# Fitting a minibinder helix to a DUF2958 protein

The target was a DUF2958 domain-containing protein from Alphaproteobacteria, possibly just one domain of it: MQLVTAEILERLKLNNATKEGDHAPVVKFFTPWANATWLIVDIDKDDEDMMFGLCDLGLGEPELGYVLLSDLEDIRGPDDQHIERDLHFRGEHPISVYAHEARRARRVVAGD

The starting design was a 91-residue minibinder: MPSLRELRDRYLSGEANERLFREALEVLESFDDPADFLREAERVKEEGERELREAGEYSPEEIERAMAAVEFMFLIVYLLYKRREFSRRRR

Folding the sequences together gives this model.
Amino acid sequence: MQLVTAEILERLKLNNATKEGDHAPVVKFFTPWANATWLIVDIDKDDEDMMFGLCDLGLGEPELGYVLLSDLEDIRGPDDQHIERDLHFRGEHPISVYAHEARRARRVVAGD
Amino acid sequence: MPSLRELRDRYLSGEANERLFREALEVLESFDDPADFLREAERVKEEGERELREAGEYSPEEIERAMAAVEFMFLIVYLLYKRREFSRRRR
């Protein structure tokens, strides 16, 4: 499955262009075989591999940070599983709200 | 610092916790080049696969799942490293 579609890319770039915003995440990625989750807010306008968002690697320390799209696209799990985009995810809150809640809960809480 | 072999064995024994990954990250950071960590991680995974086959106690499916778990564990360590690297550079 394509993680970042052309429509998603445009939304991520628009968020990047509006530096002062506390934007809602555009897309959620997750590992179906494990507990890693990413809520992606923006992507660098000059480097379409450089994403920013709330990163939860399943270790109880969710944190805002950068992640490379190519790294996520290359990751595989058992039975040739891959990272997936949550097709039902809608960013209903600014990323700061998700980050605060995730730190308290020690995991991303995003409608699941 | 633990070796990658020790980290692999602890992970396969069920120690999938923050302490294990923190120590693994410290091991990665002791490499001058993260690519050397990934190469060593691959060798350690392949060694583990041979050890499990030679033990004769595991099905091919069990071995495949164990090696995928080891591979994923080292990849998570690498992602932790990359997250910290970007934080230092891109304030």
């Amino acid at each position: 499955m394509q993680l970042v579609t052309a429509e998603i890319l445009e939304r991520l770039k628009l968020n990047n262009a509006t530096k002062e915003g506390d934007h809602a995440p555009v897309v959620k990625f997750f590992t179906p075989w494990a507990n890693a989750t990413w809520l992606i807010v923006d992507i660098d306008k000059d480097d379409e591999d450089m994403m920013f968002g709330l990163c939860d690697l399943g270790l109880g320390e969710p944190e805002l940070g950068y992640v490379l799209l190519s790294d996520l696209e290359d990751i595989r799990g058992p039975d040739d599983q891959h990272i997936e985009r949550d097709l039902h995810f809608r960013g209903e809150h600014p990323i700061s709200v998700y980050a605060h809640e995730a730190r308290r809960a020690r995991r991303v809480v995003a409608g699941d | 610092m633990p070796s990658l072999r020790e980290l692999r064995d602890r992970y396969l024994s069920g120690e999938a916790n923050e302490r294990l990954f923190r120590e693994a990250l410290e091991v990665l950071e002791s490499f001058d080049d993260p690519a050397d960590f990934l190469r060593e991680a691959e060798r350690v995974k392949e060694e583990g696969e041979r050890e499990l086959r030679e033990a004769g106690e595991y099905s091919p499916e069990e071995i495949e799942r164990a090696m995928a778990a080891v591979e994923f564990m080292f990849l998570i360590v690498y992602l932790l490293y990359k997250r910290r690297e970007f934080s230092r550079r891109r304030r």

The site combined target strands bearing M50, Y66 and L68, a helix bearing D71, and loops bearing W33, L57, I75 and P78. The binder laid its fourth helix across this surface, while its second helix approached target L59 and E61. All structures and binding outcomes here were computed, and none was measured. Each mutant was built on the best design so far, the template, and compared with it.

## The periphery and the strand surface

The first replacement, R53I, changed an arginine in the binder's third helix that had no consistent contact with the target. Predicted binding was essentially unchanged, and the template stayed. Isoleucine made no lasting contact either.

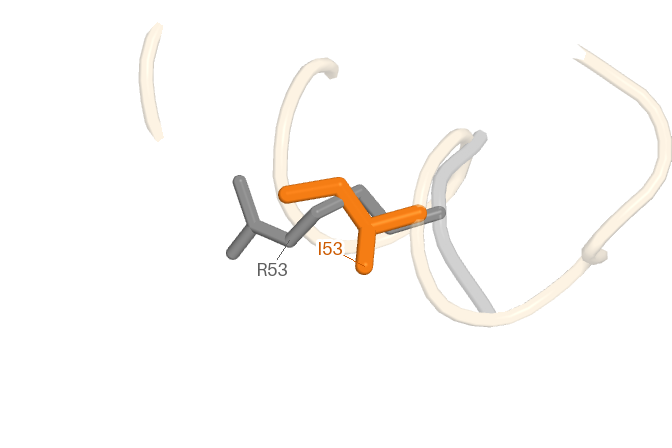
R53I, with the old side chain gray and the new one orange; target residues, blue in these close-ups, are too distant to appear. Only one of the repeated predictions is pictured each time, with dashes for its possible hydrogen bonds; the discussion ignores those that don't recur across predictions.

F86N replaced a binder phenylalanine that rested on target M50, Y66 and L68. The mutant was a poorer predicted binder and could not be placed reliably on the target. A small polar amide probably covered this greasy patch badly.

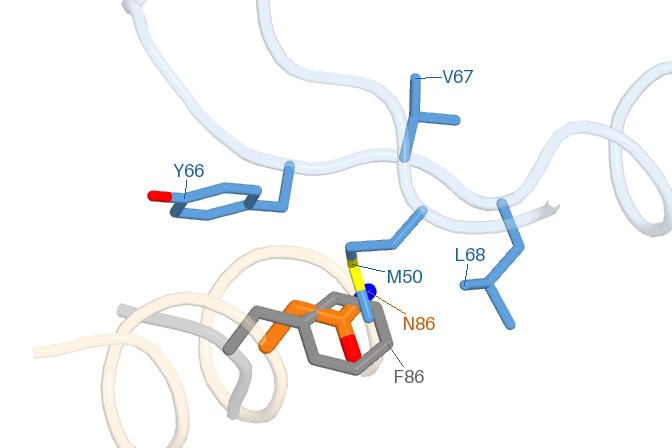
F86N beside target M50, Y66, V67 and L68.

E18Q and Y78P came together. Binder E18 sat near the like-charged target E61, and binder Y78 grazed target D71. The modelled interface deteriorated, leaving the binding arrangement uncertain. Proline disrupts a helix's backbone hydrogen bonds, which makes it the likelier culprit, but neither replacement was tested alone.

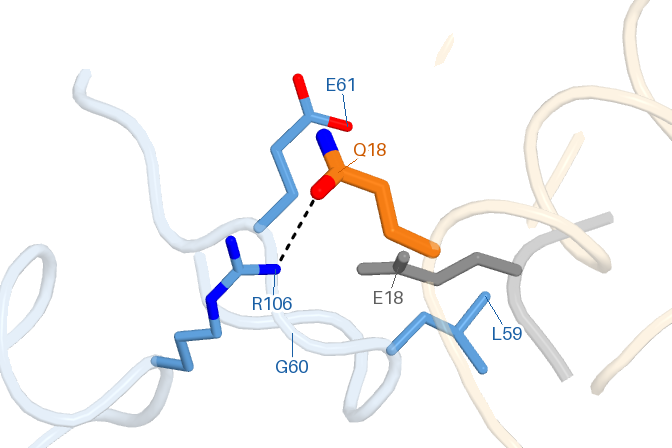
E18Q with target L59, G60, E61 and R106.

## Around target D71

Y78V exchanged that same tyrosine, with its glancing contact on target D71, for valine. This mutant was predicted to bind more tightly and became the template. Valine had no persistent target contact, so the ring was evidently dispensable, although the contacts do not explain the gain.

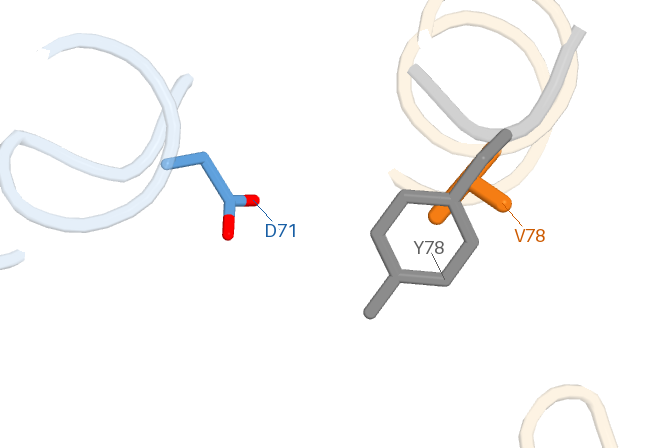
Y78V near target D71.

F86R put arginine in place of the binder ring lying on target M50, Y66 and L68. It was predicted to impair binding severely, and no dependable complex emerged. As with asparagine, a polar group seemed to suit this patch poorly, and burying a charge would add to the cost.

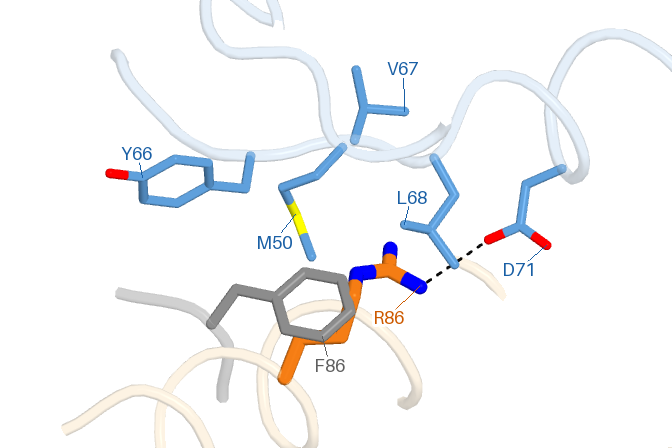
F86R with target M50, Y66, V67, L68 and D71.

Binder K82 formed a salt bridge with target D71, and K82A cut it back to a methyl group. The result was a much poorer predicted binder, with no clear position on the target. Alanine has neither lysine's reach nor its charge, suggesting that the pairing helped anchor the helix.

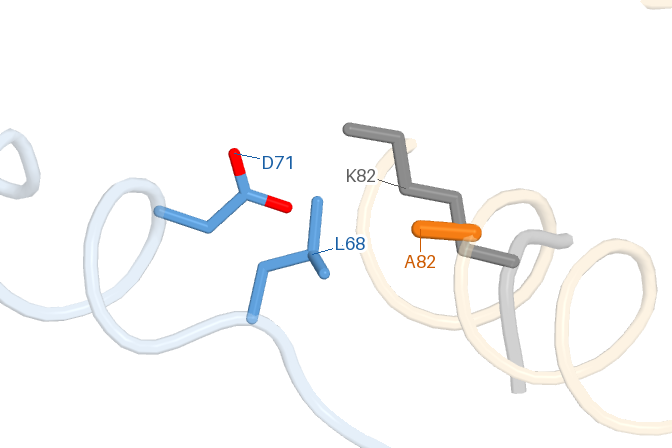
K82A opposite target L68 and D71.

## The loops around target L57 and W33

I76L swapped the binder isoleucine touching target L57 for its isomer. The modelled interface improved, and the replacement was carried forward. Leucine kept the L57 contact, and binder R83 regained the packing against target E63 seen in the starting design. Leucine branches farther from the backbone and favors helices more, which may have eased the fit.

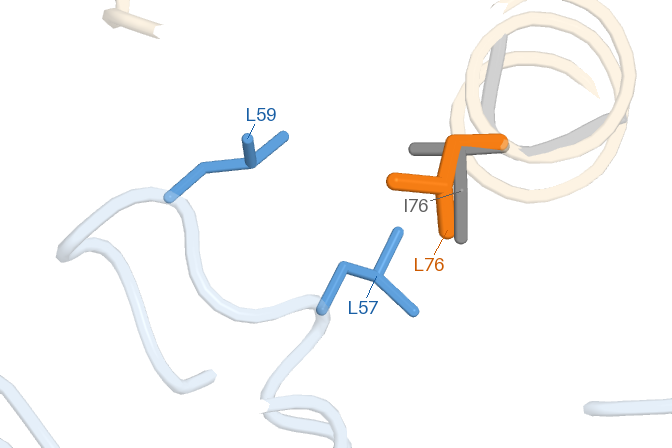
I76L beside target L57 and L59.

L76W then put tryptophan where that leucine met target L57. This mutant was predicted to bind far more weakly, and its placement was unreliable. The double ring was probably too bulky for a space that accommodated leucine and isoleucine.

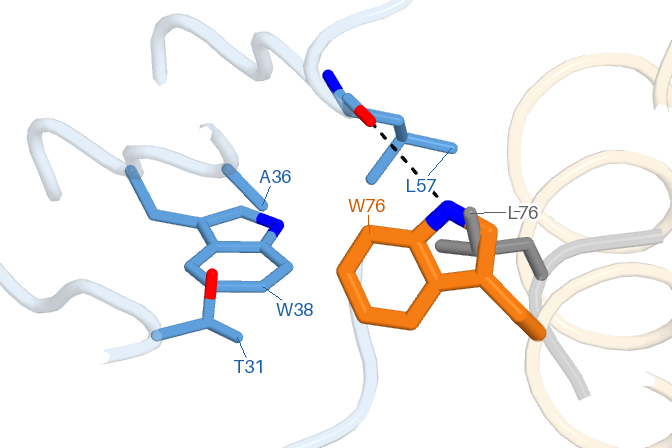
L76W among target T31, A36, W38 and L57.

A68D and F72I changed binder residues a helical turn apart. A68 lay against target P78, while F72 nestled among target T31, W33, A34 and I75. The modelled interface deteriorated sharply, with no trustworthy arrangement of the chains. Aspartate may have brought unwelcome charge near target D79, and isoleucine may have underfilled the ring's pocket, but their effects could not be separated.

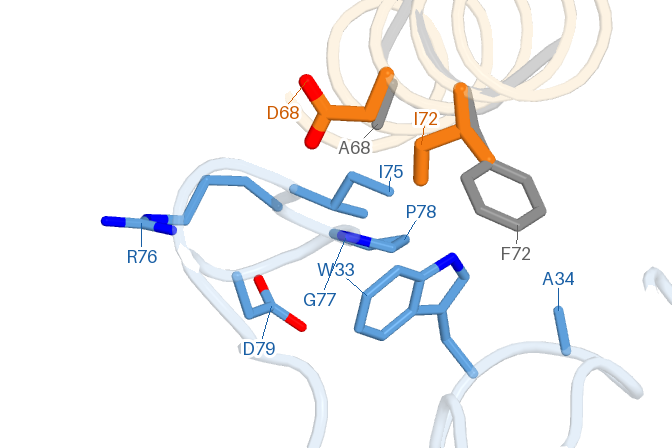
A68D and F72I laid onto the template's pose, with target W33, A34, I75, R76, G77, P78 and D79.

F72V changed only the phenylalanine held by target T31, W33, A34 and I75. It made a far poorer predicted binder that could not be positioned with confidence. Hydrophobicity alone was apparently insufficient: valine, like isoleucine, lacks the broad aromatic face that could span these residues.

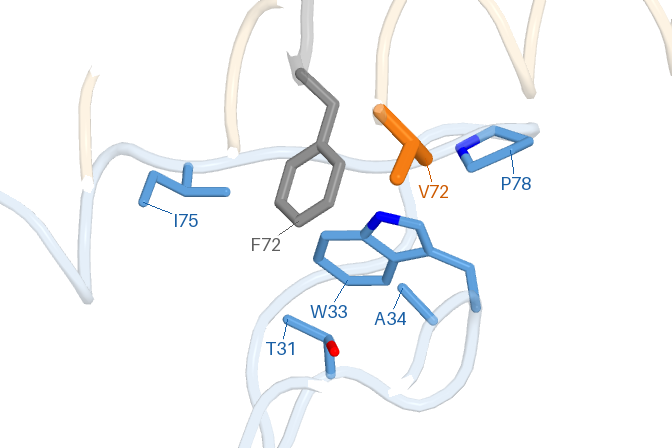
F72V with target T31, W33, A34, I75 and P78.

## Along the fourth helix

M67A was paired with R90M. Binder M67 had no regular target contact, whereas binder R90 lay on target Y66 and, in this template, formed a salt bridge with target D44. The pair was predicted to improve binding, and both were kept. A67 stayed out of contact, and M90 retained the Y66 packing without the salt bridge. Methionine may suit the aromatic surface and alanine may steady the helix, but neither can be credited individually.

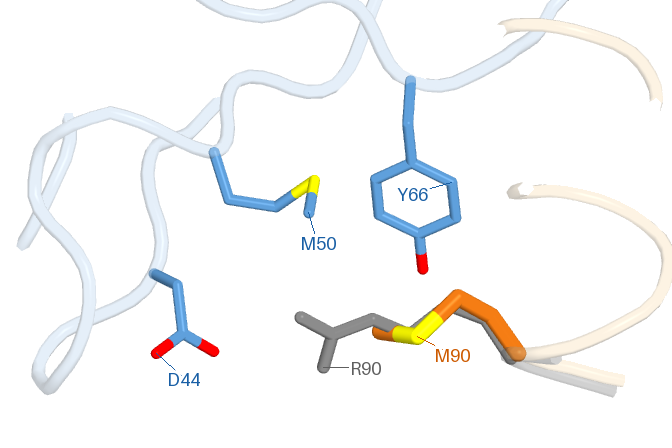
R90M with target D44, M50 and Y66.

L75A shortened a binder leucine that only brushed target I75. The mutant was a better predicted binder and took over as the template. Despite its smaller size, alanine made a fuller contact with target I75, perhaps because it let the helix settle closer.

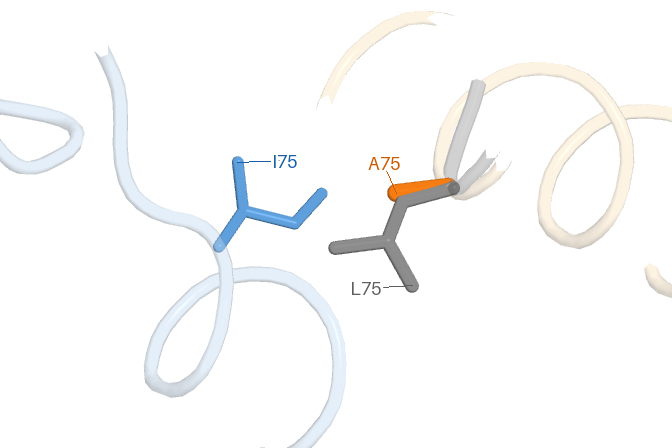
L75A facing target I75.

L79G removed a binder side chain that sat against target L57, D71 and I75. This was predicted to impair binding greatly, and the chains found no convincing fit. Glycine would both empty a well-filled space and loosen the helix.

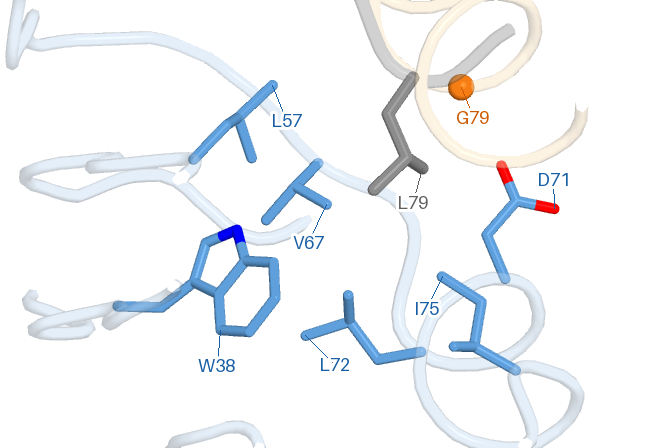
L79G laid onto the template's pose, with target W38, L57, V67, D71, L72 and I75.

## The flanks and center of the site

E18V and F86L altered separate parts of the binder. E18 now touched the like-charged target E61, and F86 still covered target M50, Y66 and L68. Predicted binding held about level, so neither was adopted. V18 contacted target L59 and E61, binder R22 gained a salt bridge with E61, and L86 kept the ring's partners. Position 86 may therefore need hydrophobicity more than aromaticity, though a gain at one position could have masked a loss at the other.

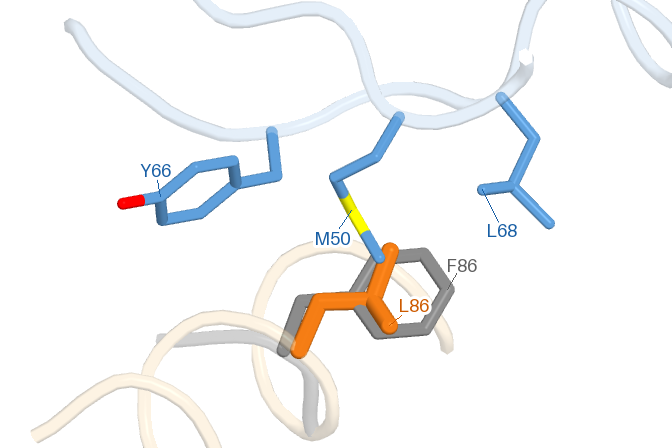
F86L against target M50, Y66 and L68.

L76P introduced proline where binder leucine leaned on target L57. The modelled interface deteriorated drastically, and the binder's location became uncertain. Proline probably distorted the helix mid-interface while also giving up leucine's reach.

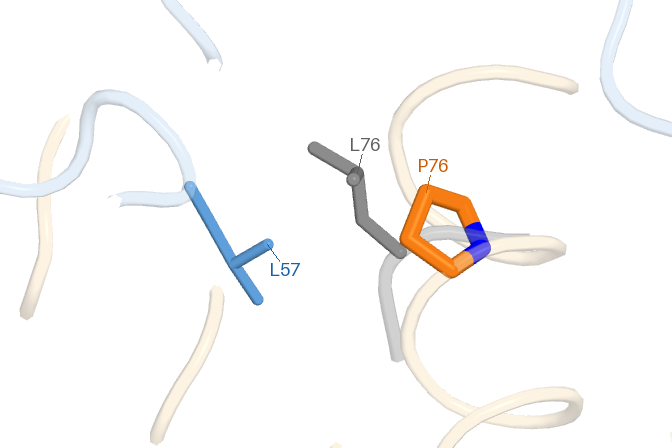
L76P laid onto the template's pose, beside target L57.

K82T replaced the binder lysine that both lay against target D71 and paired with its charge. The mutant was predicted to bind more weakly. Threonine only skimmed target Y66, V67, L68 and D71, and binder F86 lost its contact with target L68. Binder R91 gained packing and a hydrogen bond with target Y66, apparently too little to compensate. As with alanine, the missing salt bridge was the likely cause.

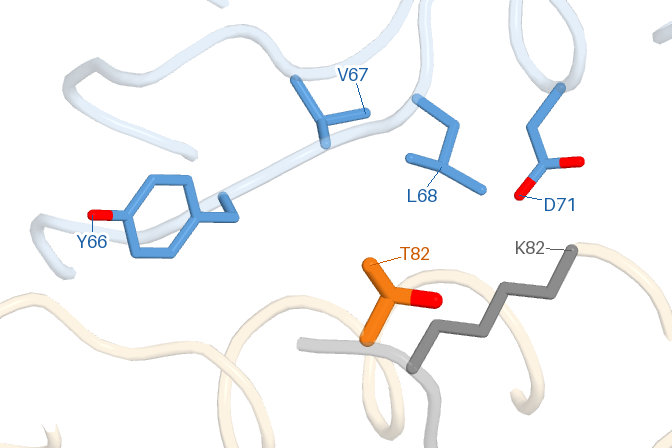
K82T with target Y66, V67, L68 and D71.

L79F enlarged the binder leucine lodged against target L57, D71 and I75. It was a far poorer predicted binder, with no reliable bound structure. Taken with the glycine result, this suggested a snug pocket that needed filling but had no room for a rigid ring.

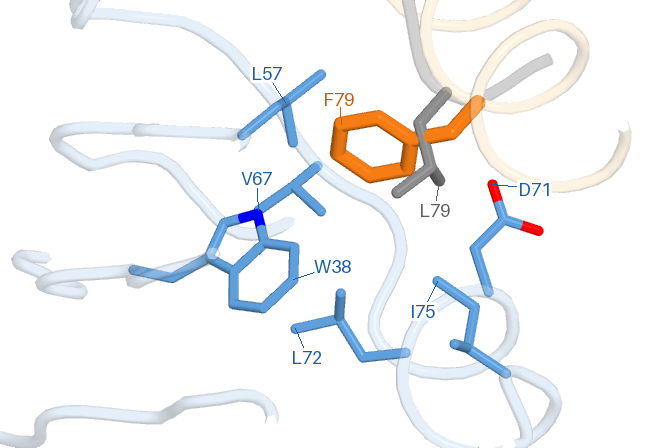
L79F among target W38, L57, V67, D71, L72 and I75.

## What this target wants

The best design carried M67A, L75A, I76L, Y78V and R90M. It had a confidently modelled interface and was predicted to bind far more tightly than the starting design.

Its sequence was: MPSLRELRDRYLSGEANERLFREALEVLESFDDPADFLREAERVKEEGERELREAGEYSPEEIERAAAAVEFMFALVVLLYKRREFSRRMR

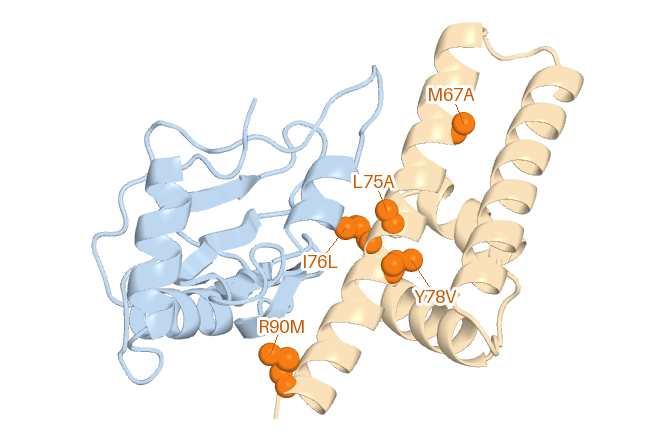
The final complex, with the target pale blue, the binder pale orange and side chains that differ from the start as orange spheres.

The predictions favor an unbroken helix with carefully sized hydrophobic side chains. On the binder, that means phenylalanine at 72 against target W33 and its neighbors, leucines at 76 and 79 against target L57, and alanine at 75 against target I75. Position 86 needs a sizeable nonpolar group over target M50, Y66 and L68. Valine was preferred to tyrosine at 78, and methionine at 90 was favored together with alanine at 67.

Charge pairing complements this packing, with lysine favored at binder 82 opposite target D71. Binder R83 also paired with target E63 and hydrogen-bonded to the backbone of target C55, although it was never varied.

The predictions argue against shrinking binder residues 72, 79 or 82, placing aromatic rings at 76 or 79, making 86 polar, or putting proline or glycine in the middle of the binding helix.